# Sequence changes in a minibinder against Arcpr_0446

The target is the UPF0146 protein Arcpr_0446 from Archaeoglobales.

Target sequence: MLQIADYISKRYSGKLVEVGIGYNWIVALKLKENGFRVVATDIRHIPIKDIEFYIDDITTPRLEIYSNSSLIYSIRPPPEIVPHILRVAKEVKADVLIRPFGNEFYSGKLINYRGERFYVWRDGIET

Starting binder sequence: DEEDVLTDEQTIEILLEILADQAKKIKKSKRAKRRFVRRARRFLRRQLRKHSNGDNSKKARRKRQRLLQRVARKLYRFFKRQ

Predicted structure:
Amino acid sequence: MLQIADYISKRYSGKLVEVGIGYNWIVALKLKENGFRVVATDIRHIPIKDIEFYIDDITTPRLEIYSNSSLIYSIRPPPEIVPHILRVAKEVKADVLIRPFGNEFYSGKLINYRGERFYVWRDGIET
Amino acid sequence: DEEDVLTDEQTIEILLEILADQAKKIKKSKRAKRRFVRRARRFLRRQLRKHSNGDNSKKARRKRQRLLQRVARKLYRFFKRQ
């Protein structure tokens, strides 16, 4: 998990948005510790106090949450929301990083970074 | 960043691990196994192209074909053991 925060910290700047943060706060808190503006979303209320948080359903998103971000990322999302994450990222011109729940086949570039495996799309474009 | 760059061999190793994990979940029918192999080959071709920066030269295509054949043989052996 910390490898994902390290990957992001070395390649992105500015606003980062985590979709579906749930109760695994490790990446978001590490990114905040590293000086990033981290915004988190979930369809539920999540009692995280140290991170800017909004209740949002990515299938009917409030786009202002995601605008002007360099990266929208999600850790182990339900596969059915990934197309919606990609759609929103394309609209706001953000990259996407998905750490898959299992070994799903996604269209992004598969990265192996220090033993952690995840997909990346540049500019939110599905290829 | 050197840490982002994978050799073709490292890419194949990672893809084989992912495919092996997914293959364990496939029903034992010949139809399901054949469909999985087709999906896996399409996925591998896409990933290999992305990791070569979209190089579609004749040399790059031949290299990718040899790697895909190697993976297909390993998947075949895996399903024979099931």

All structures and effects on binding described here are computed rather than measured.

## E3D/D4Y/L15E/Q22Y

The first design replaces the binder's Glu3, Asp4, Leu15 and Gln22. Only Gln22, in helix 1, is firmly engaged, hydrogen-bonding to the backbone of target Asn103 and resting against Phe105. The design ranks far lower than the starting binder, which remains the incumbent. No reliable complex emerges, possibly because tyrosine cannot reproduce the glutamine's bond.

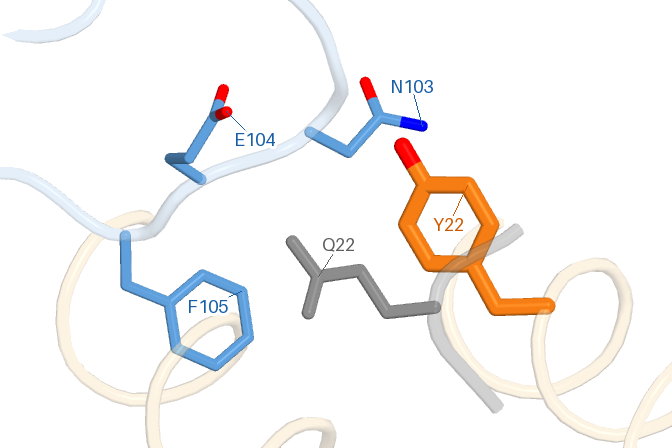
Q22Y on the earlier pose, with the old side chain gray, the new one orange, and target Asn103, Glu104 and Phe105 blue. The close-ups each come from a single predicted structure, whose polar contacts are dashed; the discussion ignores those that don't recur across predictions.

## E3A/D4E/R39Y

Two acidic loop residues change alongside binder Arg39, which leans from helix 2 onto target Phe105. Predicted affinity is lower. The binder's placement is uncertain, so contacts cannot identify the cause.

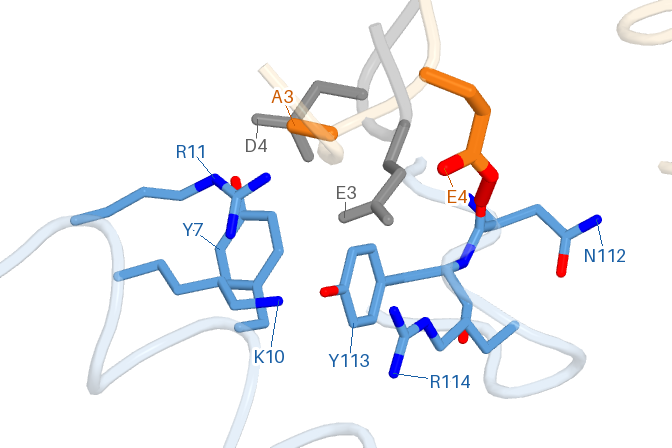
E3A/D4E near target Tyr7, Arg11 and Tyr113.

## I14Y/L19M/F43L/K50T

All four replaced residues meet the target: Ile14 at Asn112 and Arg117, Leu19 at Phe105, Phe43 at Phe105 and Tyr119, and Lys50 along Ser107 to Lys109. The combination is predicted to weaken binding greatly and yields no dependable structure. Losing the aromatic ring of binder Phe43 is one plausible cause.

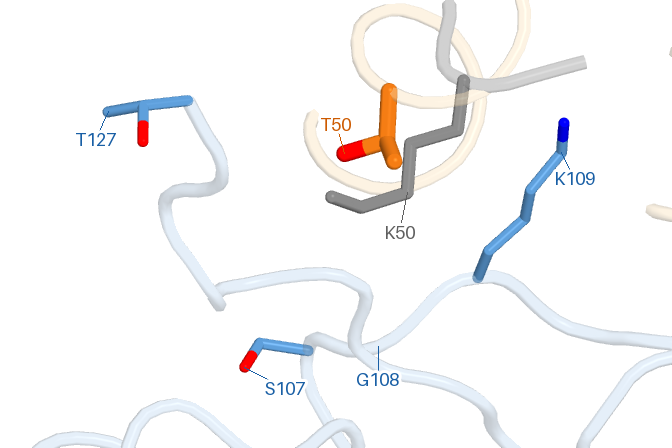
K50T beside target Ser107, Gly108 and Lys109.

## D1S/D4L

Serine and leucine replace binder Asp1 and Asp4, both of which graze target Arg11. This design ranks lower, with its binding geometry unresolved. Removing two negative charges may reduce attraction to a basic patch.

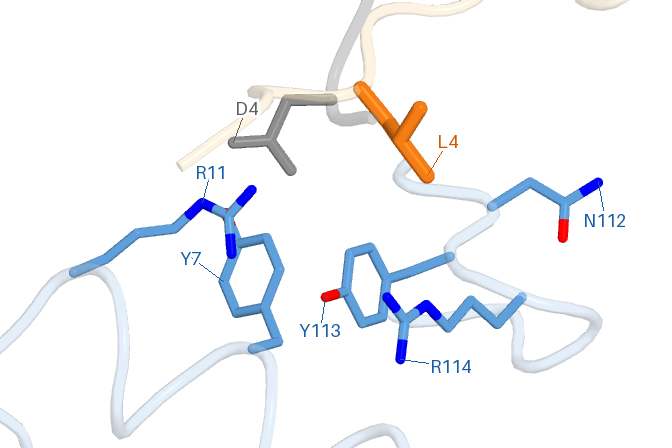
D4L near target Arg11, Tyr113 and Arg114.

## I14L/E17D/K50L/G54E

Before these changes, binder Ile14 contacts target Asn112 and Arg117, binder Glu17 forms a salt bridge with that arginine, and binder Lys50 bonds to the target's Ser107 backbone. Binder Gly54 has no regular partner. The design ranks higher and becomes the incumbent.

Leu14 now reaches target Leu110 as well as Arg117, and Leu50 lies against target Lys109, while neither new acid holds a contact. Better nonpolar packing may outweigh the lost polar bonds, although no change is tested alone.

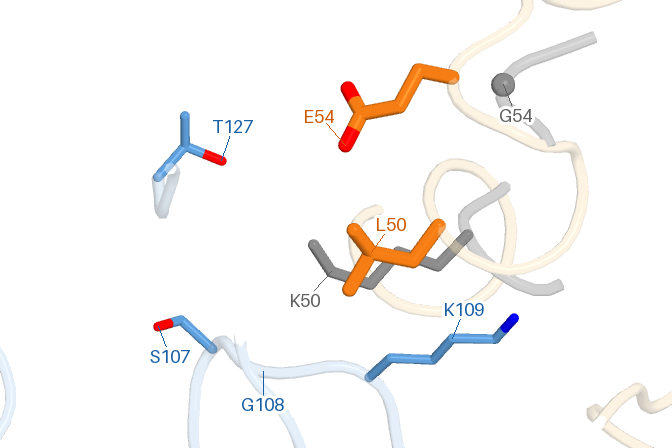
K50L/G54E with target Ser107, Gly108 and Lys109.

## L14R/L19V/Q22R

Arginines replace binder Leu14, beside target Leu110 and Arg117, and binder Gln22, bonded to target Asn103. Leu19, on target Phe105, shortens to valine. Predicted affinity is far lower, and the binder cannot be placed reliably. Repulsion between the new Arg14 and target Arg117 could contribute, as could losing the glutamine.

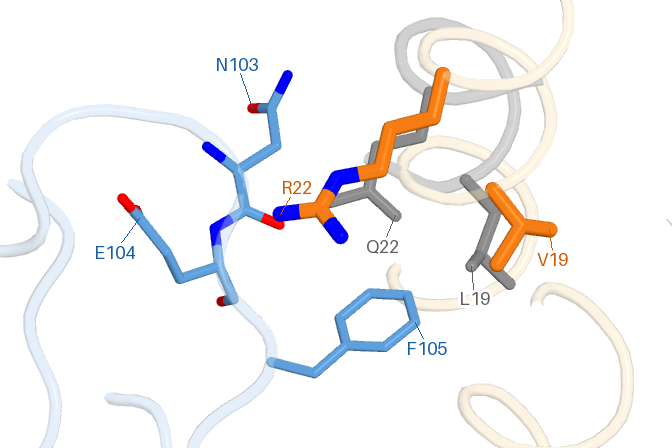
Q22R/L19V on the earlier pose, beside target Asn103, Glu104 and Phe105.

## L14I/L50R

Binder Leu14, touching target Leu110 and Arg117, reverts to isoleucine, while Leu50, on target Lys109, becomes arginine. The pair is predicted to weaken binding. Arg50 restores a bond to the target's Ser107 backbone, but Ile14 trades target Leu110 for Asn112, suggesting that the hydrophobic contact is worth more than the bond.

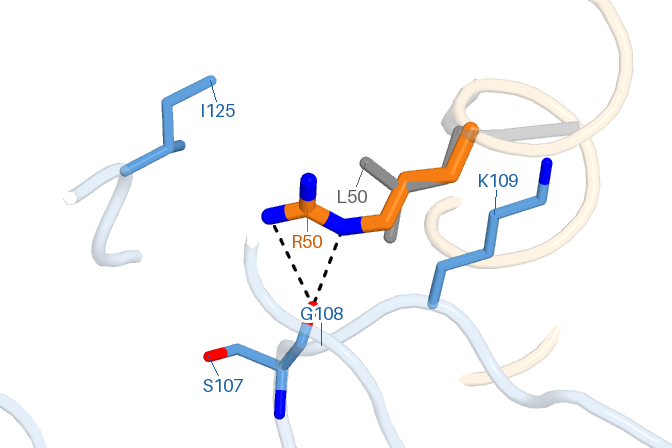
L50R beside target Ser107, Gly108 and Lys109.

## Q22L/A40Y/L50Y

Leucine replaces Gln22, the partner of target Asn103. Tyrosines replace Ala40, which skims target Phe105, and Leu50, on target Lys109. The design ranks far lower and has no well-defined binding mode. Leucine's side chain cannot hydrogen-bond, and a ring at position 40 may crowd target Phe105.

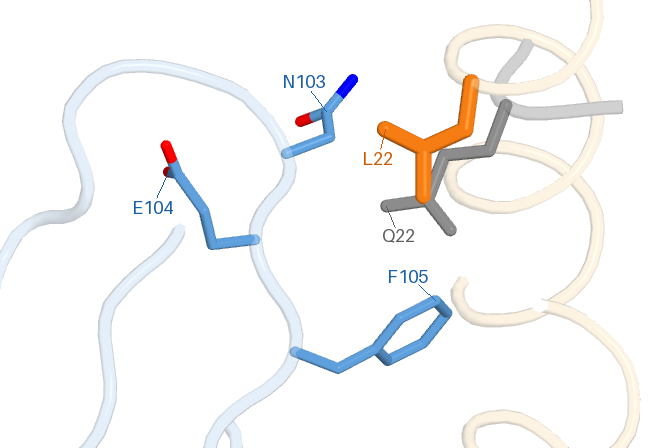
Q22L beside target Asn103, Glu104 and Phe105.

## E3L/D21N/R39N

Here the binder gives up Glu3 and Asp21, in light contact with target Tyr113 and Asn103 respectively, and Arg39, which rests on target Phe105. Predicted affinity is essentially unchanged, so the incumbent stays. All three replacements only brush the target, which suggests that Arg39's packing is dispensable.

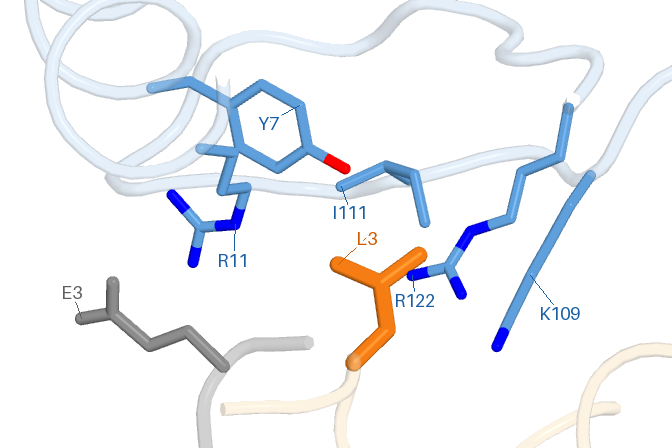
E3L, with the old binder on the new pose, near target Tyr7, Arg11 and Ile111.

## D4S/L15N

Binder Asp4, loosely associated with target Arg11 and its surroundings, becomes serine, and Leu15, at the edge of target Leu110, becomes asparagine. The design ranks about level with the incumbent and is not kept.

Ser4 is unengaged and Asn15 remains marginal. Elsewhere, binder Glu3 gains bonds to target Tyr7 and Arg122, and binder Arg46 to the target's Ser107 backbone, with no evident net benefit.

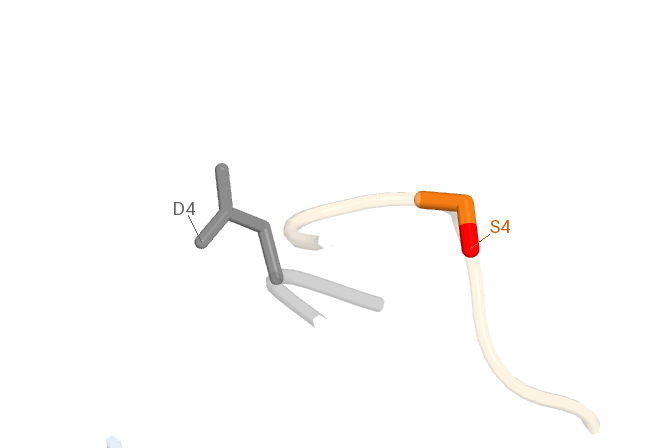
D4S, with the old binder on the new pose and no target residue close enough to draw.

## D4P/L6A/R46H/Q47M

The binder's peripheral Asp4 and Leu6 change together with Arg46, which contacts target Ser107, and Gln47, which hydrogen-bonds to the backbone of target Gly108 and Leu110. Binding is predicted to weaken sharply, and no trustworthy complex results. Methionine lacks glutamine's amide, making the loss of those backbone bonds a likely contributor.

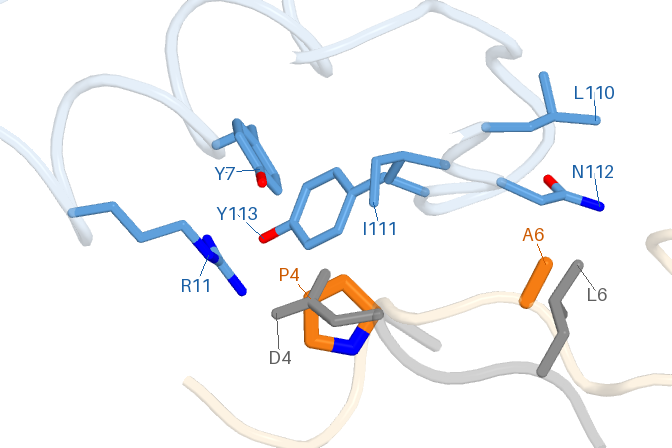
D4P/L6A near target Tyr7, Arg11 and Tyr113.

## I18L/L19V

In binder helix 1, Ile18, against target Asn103, becomes leucine, and Leu19, against target Phe105, becomes valine. Predicted affinity is higher, and both changes carry forward. Leu18 spans target Asn103, Phe105 and Leu110, while Val19 keeps its predecessor's contact. Together they may fit this largely hydrophobic surface more closely.

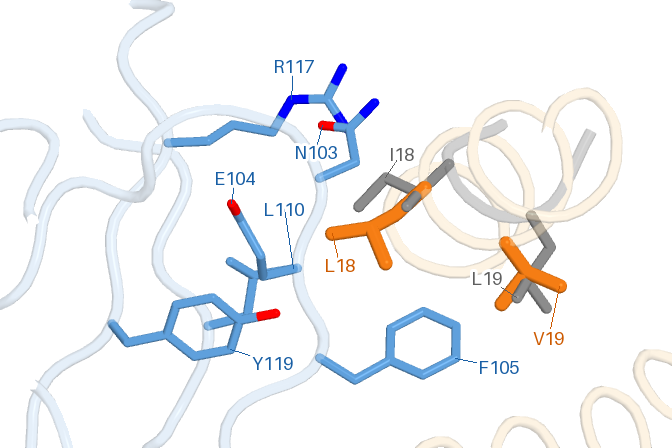
I18L/L19V facing target Asn103, Phe105 and Leu110.

## E3D/L18I/E54D

The binder's unengaged Glu3 and Glu54 shorten to aspartate, and Leu18, on target Asn103, Phe105 and Leu110, returns to isoleucine. This design ranks higher and takes over as the incumbent.

Ile18 keeps the same partners, so that reach does not require leucine. Binder Asp3 now meets target Tyr113, and binder Asp17 meets target Arg117, additions that may explain the gain.

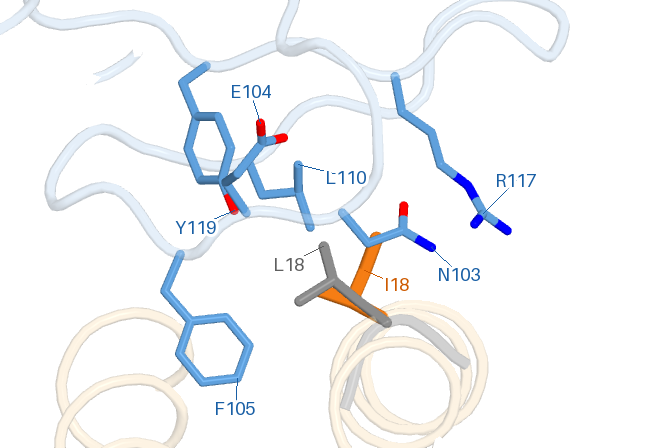
L18I facing target Asn103, Phe105 and Leu110.

## D1Q/L14W/I18L/L50Y

Aromatic rings replace Leu14, amid target Leu110, Asn112 and Arg117, and Leu50, on target Lys109. The binder's peripheral Asp1 and central Ile18 also change. Predicted affinity is lower.

Both rings add contacts, Trp14 with target Ile111 and Tyr50 with target Ser107, Gly108 and Thr127. However, Leu18 retains only target Phe105, and binder Asp17 and Asp21 lose their bonds to target Arg117 and Asn103. The added bulk may displace helix 1.

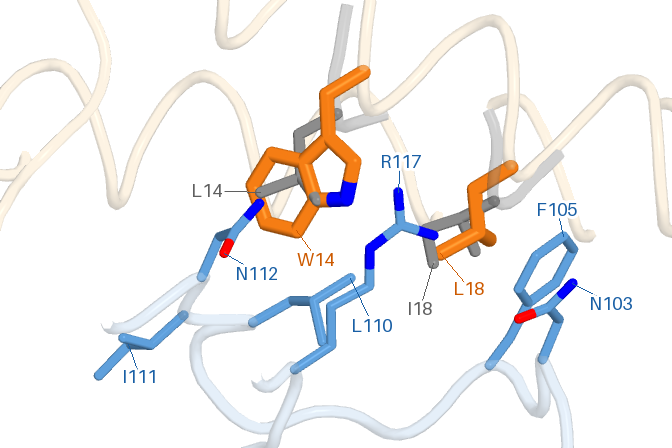
L14W/I18L near target Phe105, Leu110, Ile111 and Arg117.

## I18N/D21H/H51D

This design alters Ile18, on target Asn103, Phe105 and Leu110; Asp21, bonded to target Asn103; and His51, which touches target Lys109 and bonds to the Leu110 backbone. It ranks far lower. Asn18 keeps only target Leu110, while His21 and Asp51 make glancing contacts. Lost hydrogen bonds and a polar group on a hydrophobic surface probably both count against it.

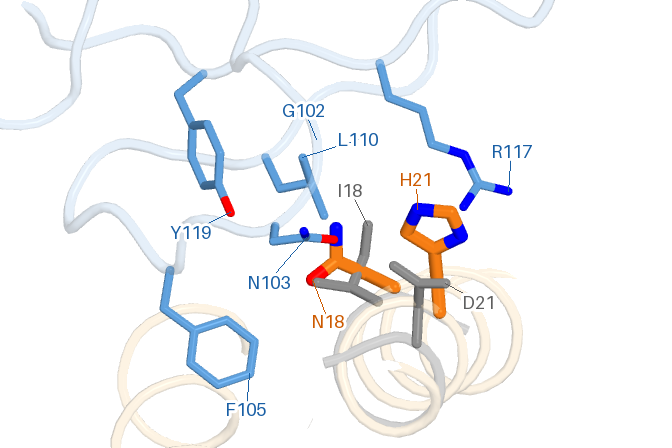
I18N/D21H near target Asn103, Phe105 and Leu110.

## F43W/Q47L/L50Y

Three residues of binder helix 2 change: Phe43, on target Phe105 and Tyr119; Gln47, bonded to target Gly108 and Leu110; and Leu50, on target Lys109. Predicted affinity falls steeply, leaving the arrangement of the complex unclear. Removing the amide at position 47 is again a suspect, and tryptophan may be too large for its site.

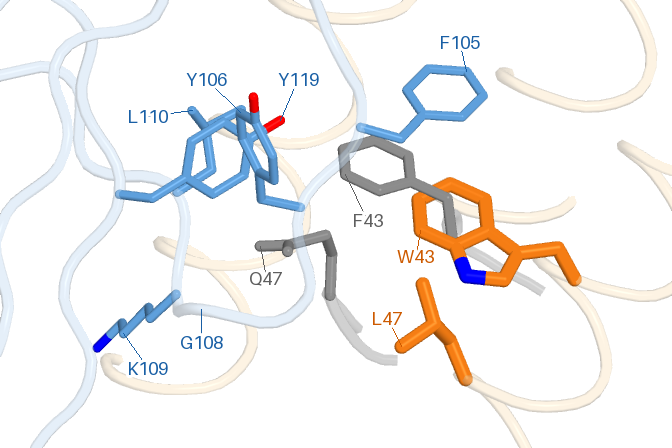
Q47L/F43W on the earlier pose, near target Phe105, Gly108, Leu110 and Tyr119.

## I12V/A20I/Q65R

Valine, isoleucine and arginine replace binder Ile12 and Ala20 in helix 1 and Gln65 in helix 3, none of which consistently touches the target. The changes are predicted to strengthen binding and are retained. The new residues also stay clear of the target, so their contacts do not explain the gain.

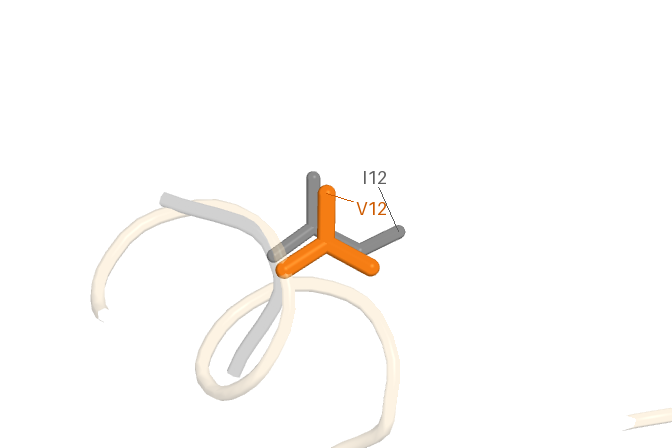
I12V, with no target residue close enough to draw.

## L14I/Q22G/Q47Y

Binder Leu14, on target Leu110, Asn112 and Arg117, changes along with Gln22 and Gln47, the glutamines that bond to the target's backbone. The design ranks far lower, without a credible bound structure. Glycine has no side chain to offer and tyrosine has a very different shape, so both polar anchors are probably lost.

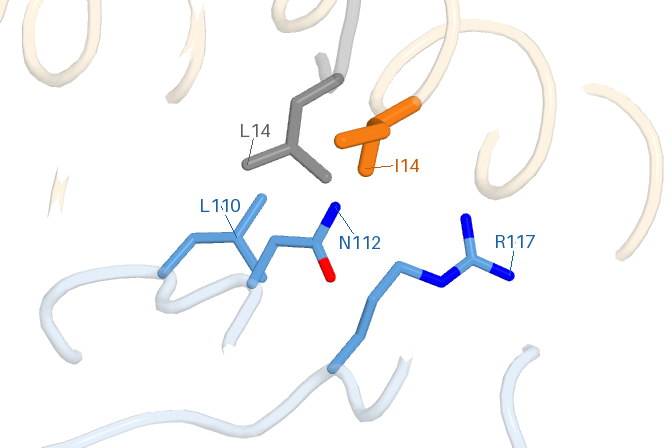
L14I beside target Leu110, Asn112 and Arg117.

## A40I/R46M

Binder Ala40, now against target Phe105, grows to isoleucine. Methionine replaces Arg46, which touches target Ser107 and bonds to the Thr127 backbone. Predicted affinity is far lower.

Both new residues keep their neighbours, but the hydrogen bond disappears. Despite new contacts from binder Asp4 and Leu15, the binder's Leu14 and Ile18 leave target Leu110, and its Val19 leaves target Phe105. The larger Ile40 may act as a wedge.

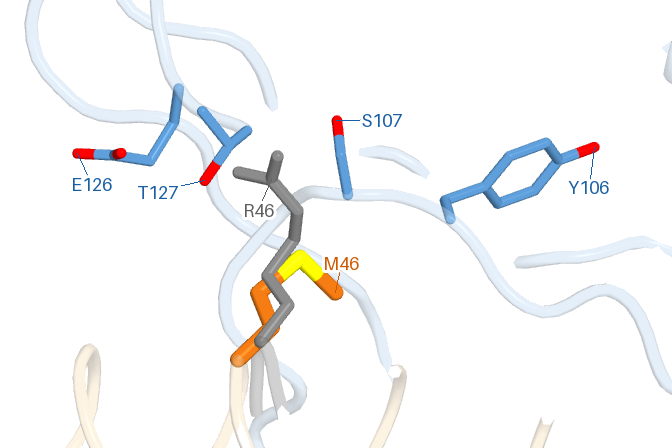
R46M near target Ser107 and Thr127.

## What the target wants from a binder

The best design is the incumbent established by I12V/A20I/Q65R. It ranks far higher than the start and carries E3D/I12V/I14L/E17D/L19V/A20I/K50L/G54D/Q65R.

Final binder sequence: DEDDVLTDEQTVELLLDIVIDQAKKIKKSKRAKRRFVRRARRFLRRQLRLHSNDDNSKKARRKRRRLLQRVARKLYRFFKRQ

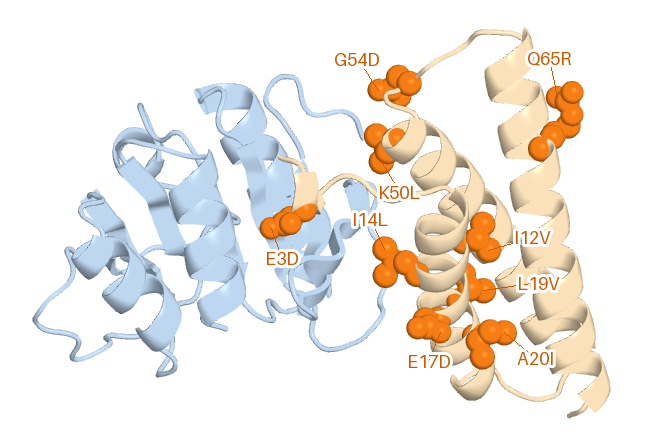
The final complex, with the target pale blue, the binder pale orange and side chains that differ from the start as orange spheres.

The predictions favor closely fitted hydrophobic side chains around target Phe105 and Leu110. On the binder, these are leucine at 14, isoleucine or leucine at 18, valine at 19, phenylalanine at 36 and 43, and a small alanine at 40, with Leu50 alongside target Lys109.

They also favor polar groups that reach the target's backbone: binder Gln22 to target Asn103, Arg46 to target Thr127, Gln47 to target Gly108 and Leu110, and His51 to target Leu110. Aspartates complete the modelled interface, with binder positions 1, 3, 4 and 17 pairing with target arginines and position 21 bonding to target Asn103.

Since changes always come in groups, preferences at single positions remain inferences. Binder positions 15 and 39 appear to tolerate asparagine. The predictions argue against replacing Gln22 or Gln47, placing a charged residue at 14 or a polar one at 18, and adding bulk at 14, 40, 43 or 50, even when the larger side chain gains contacts of its own.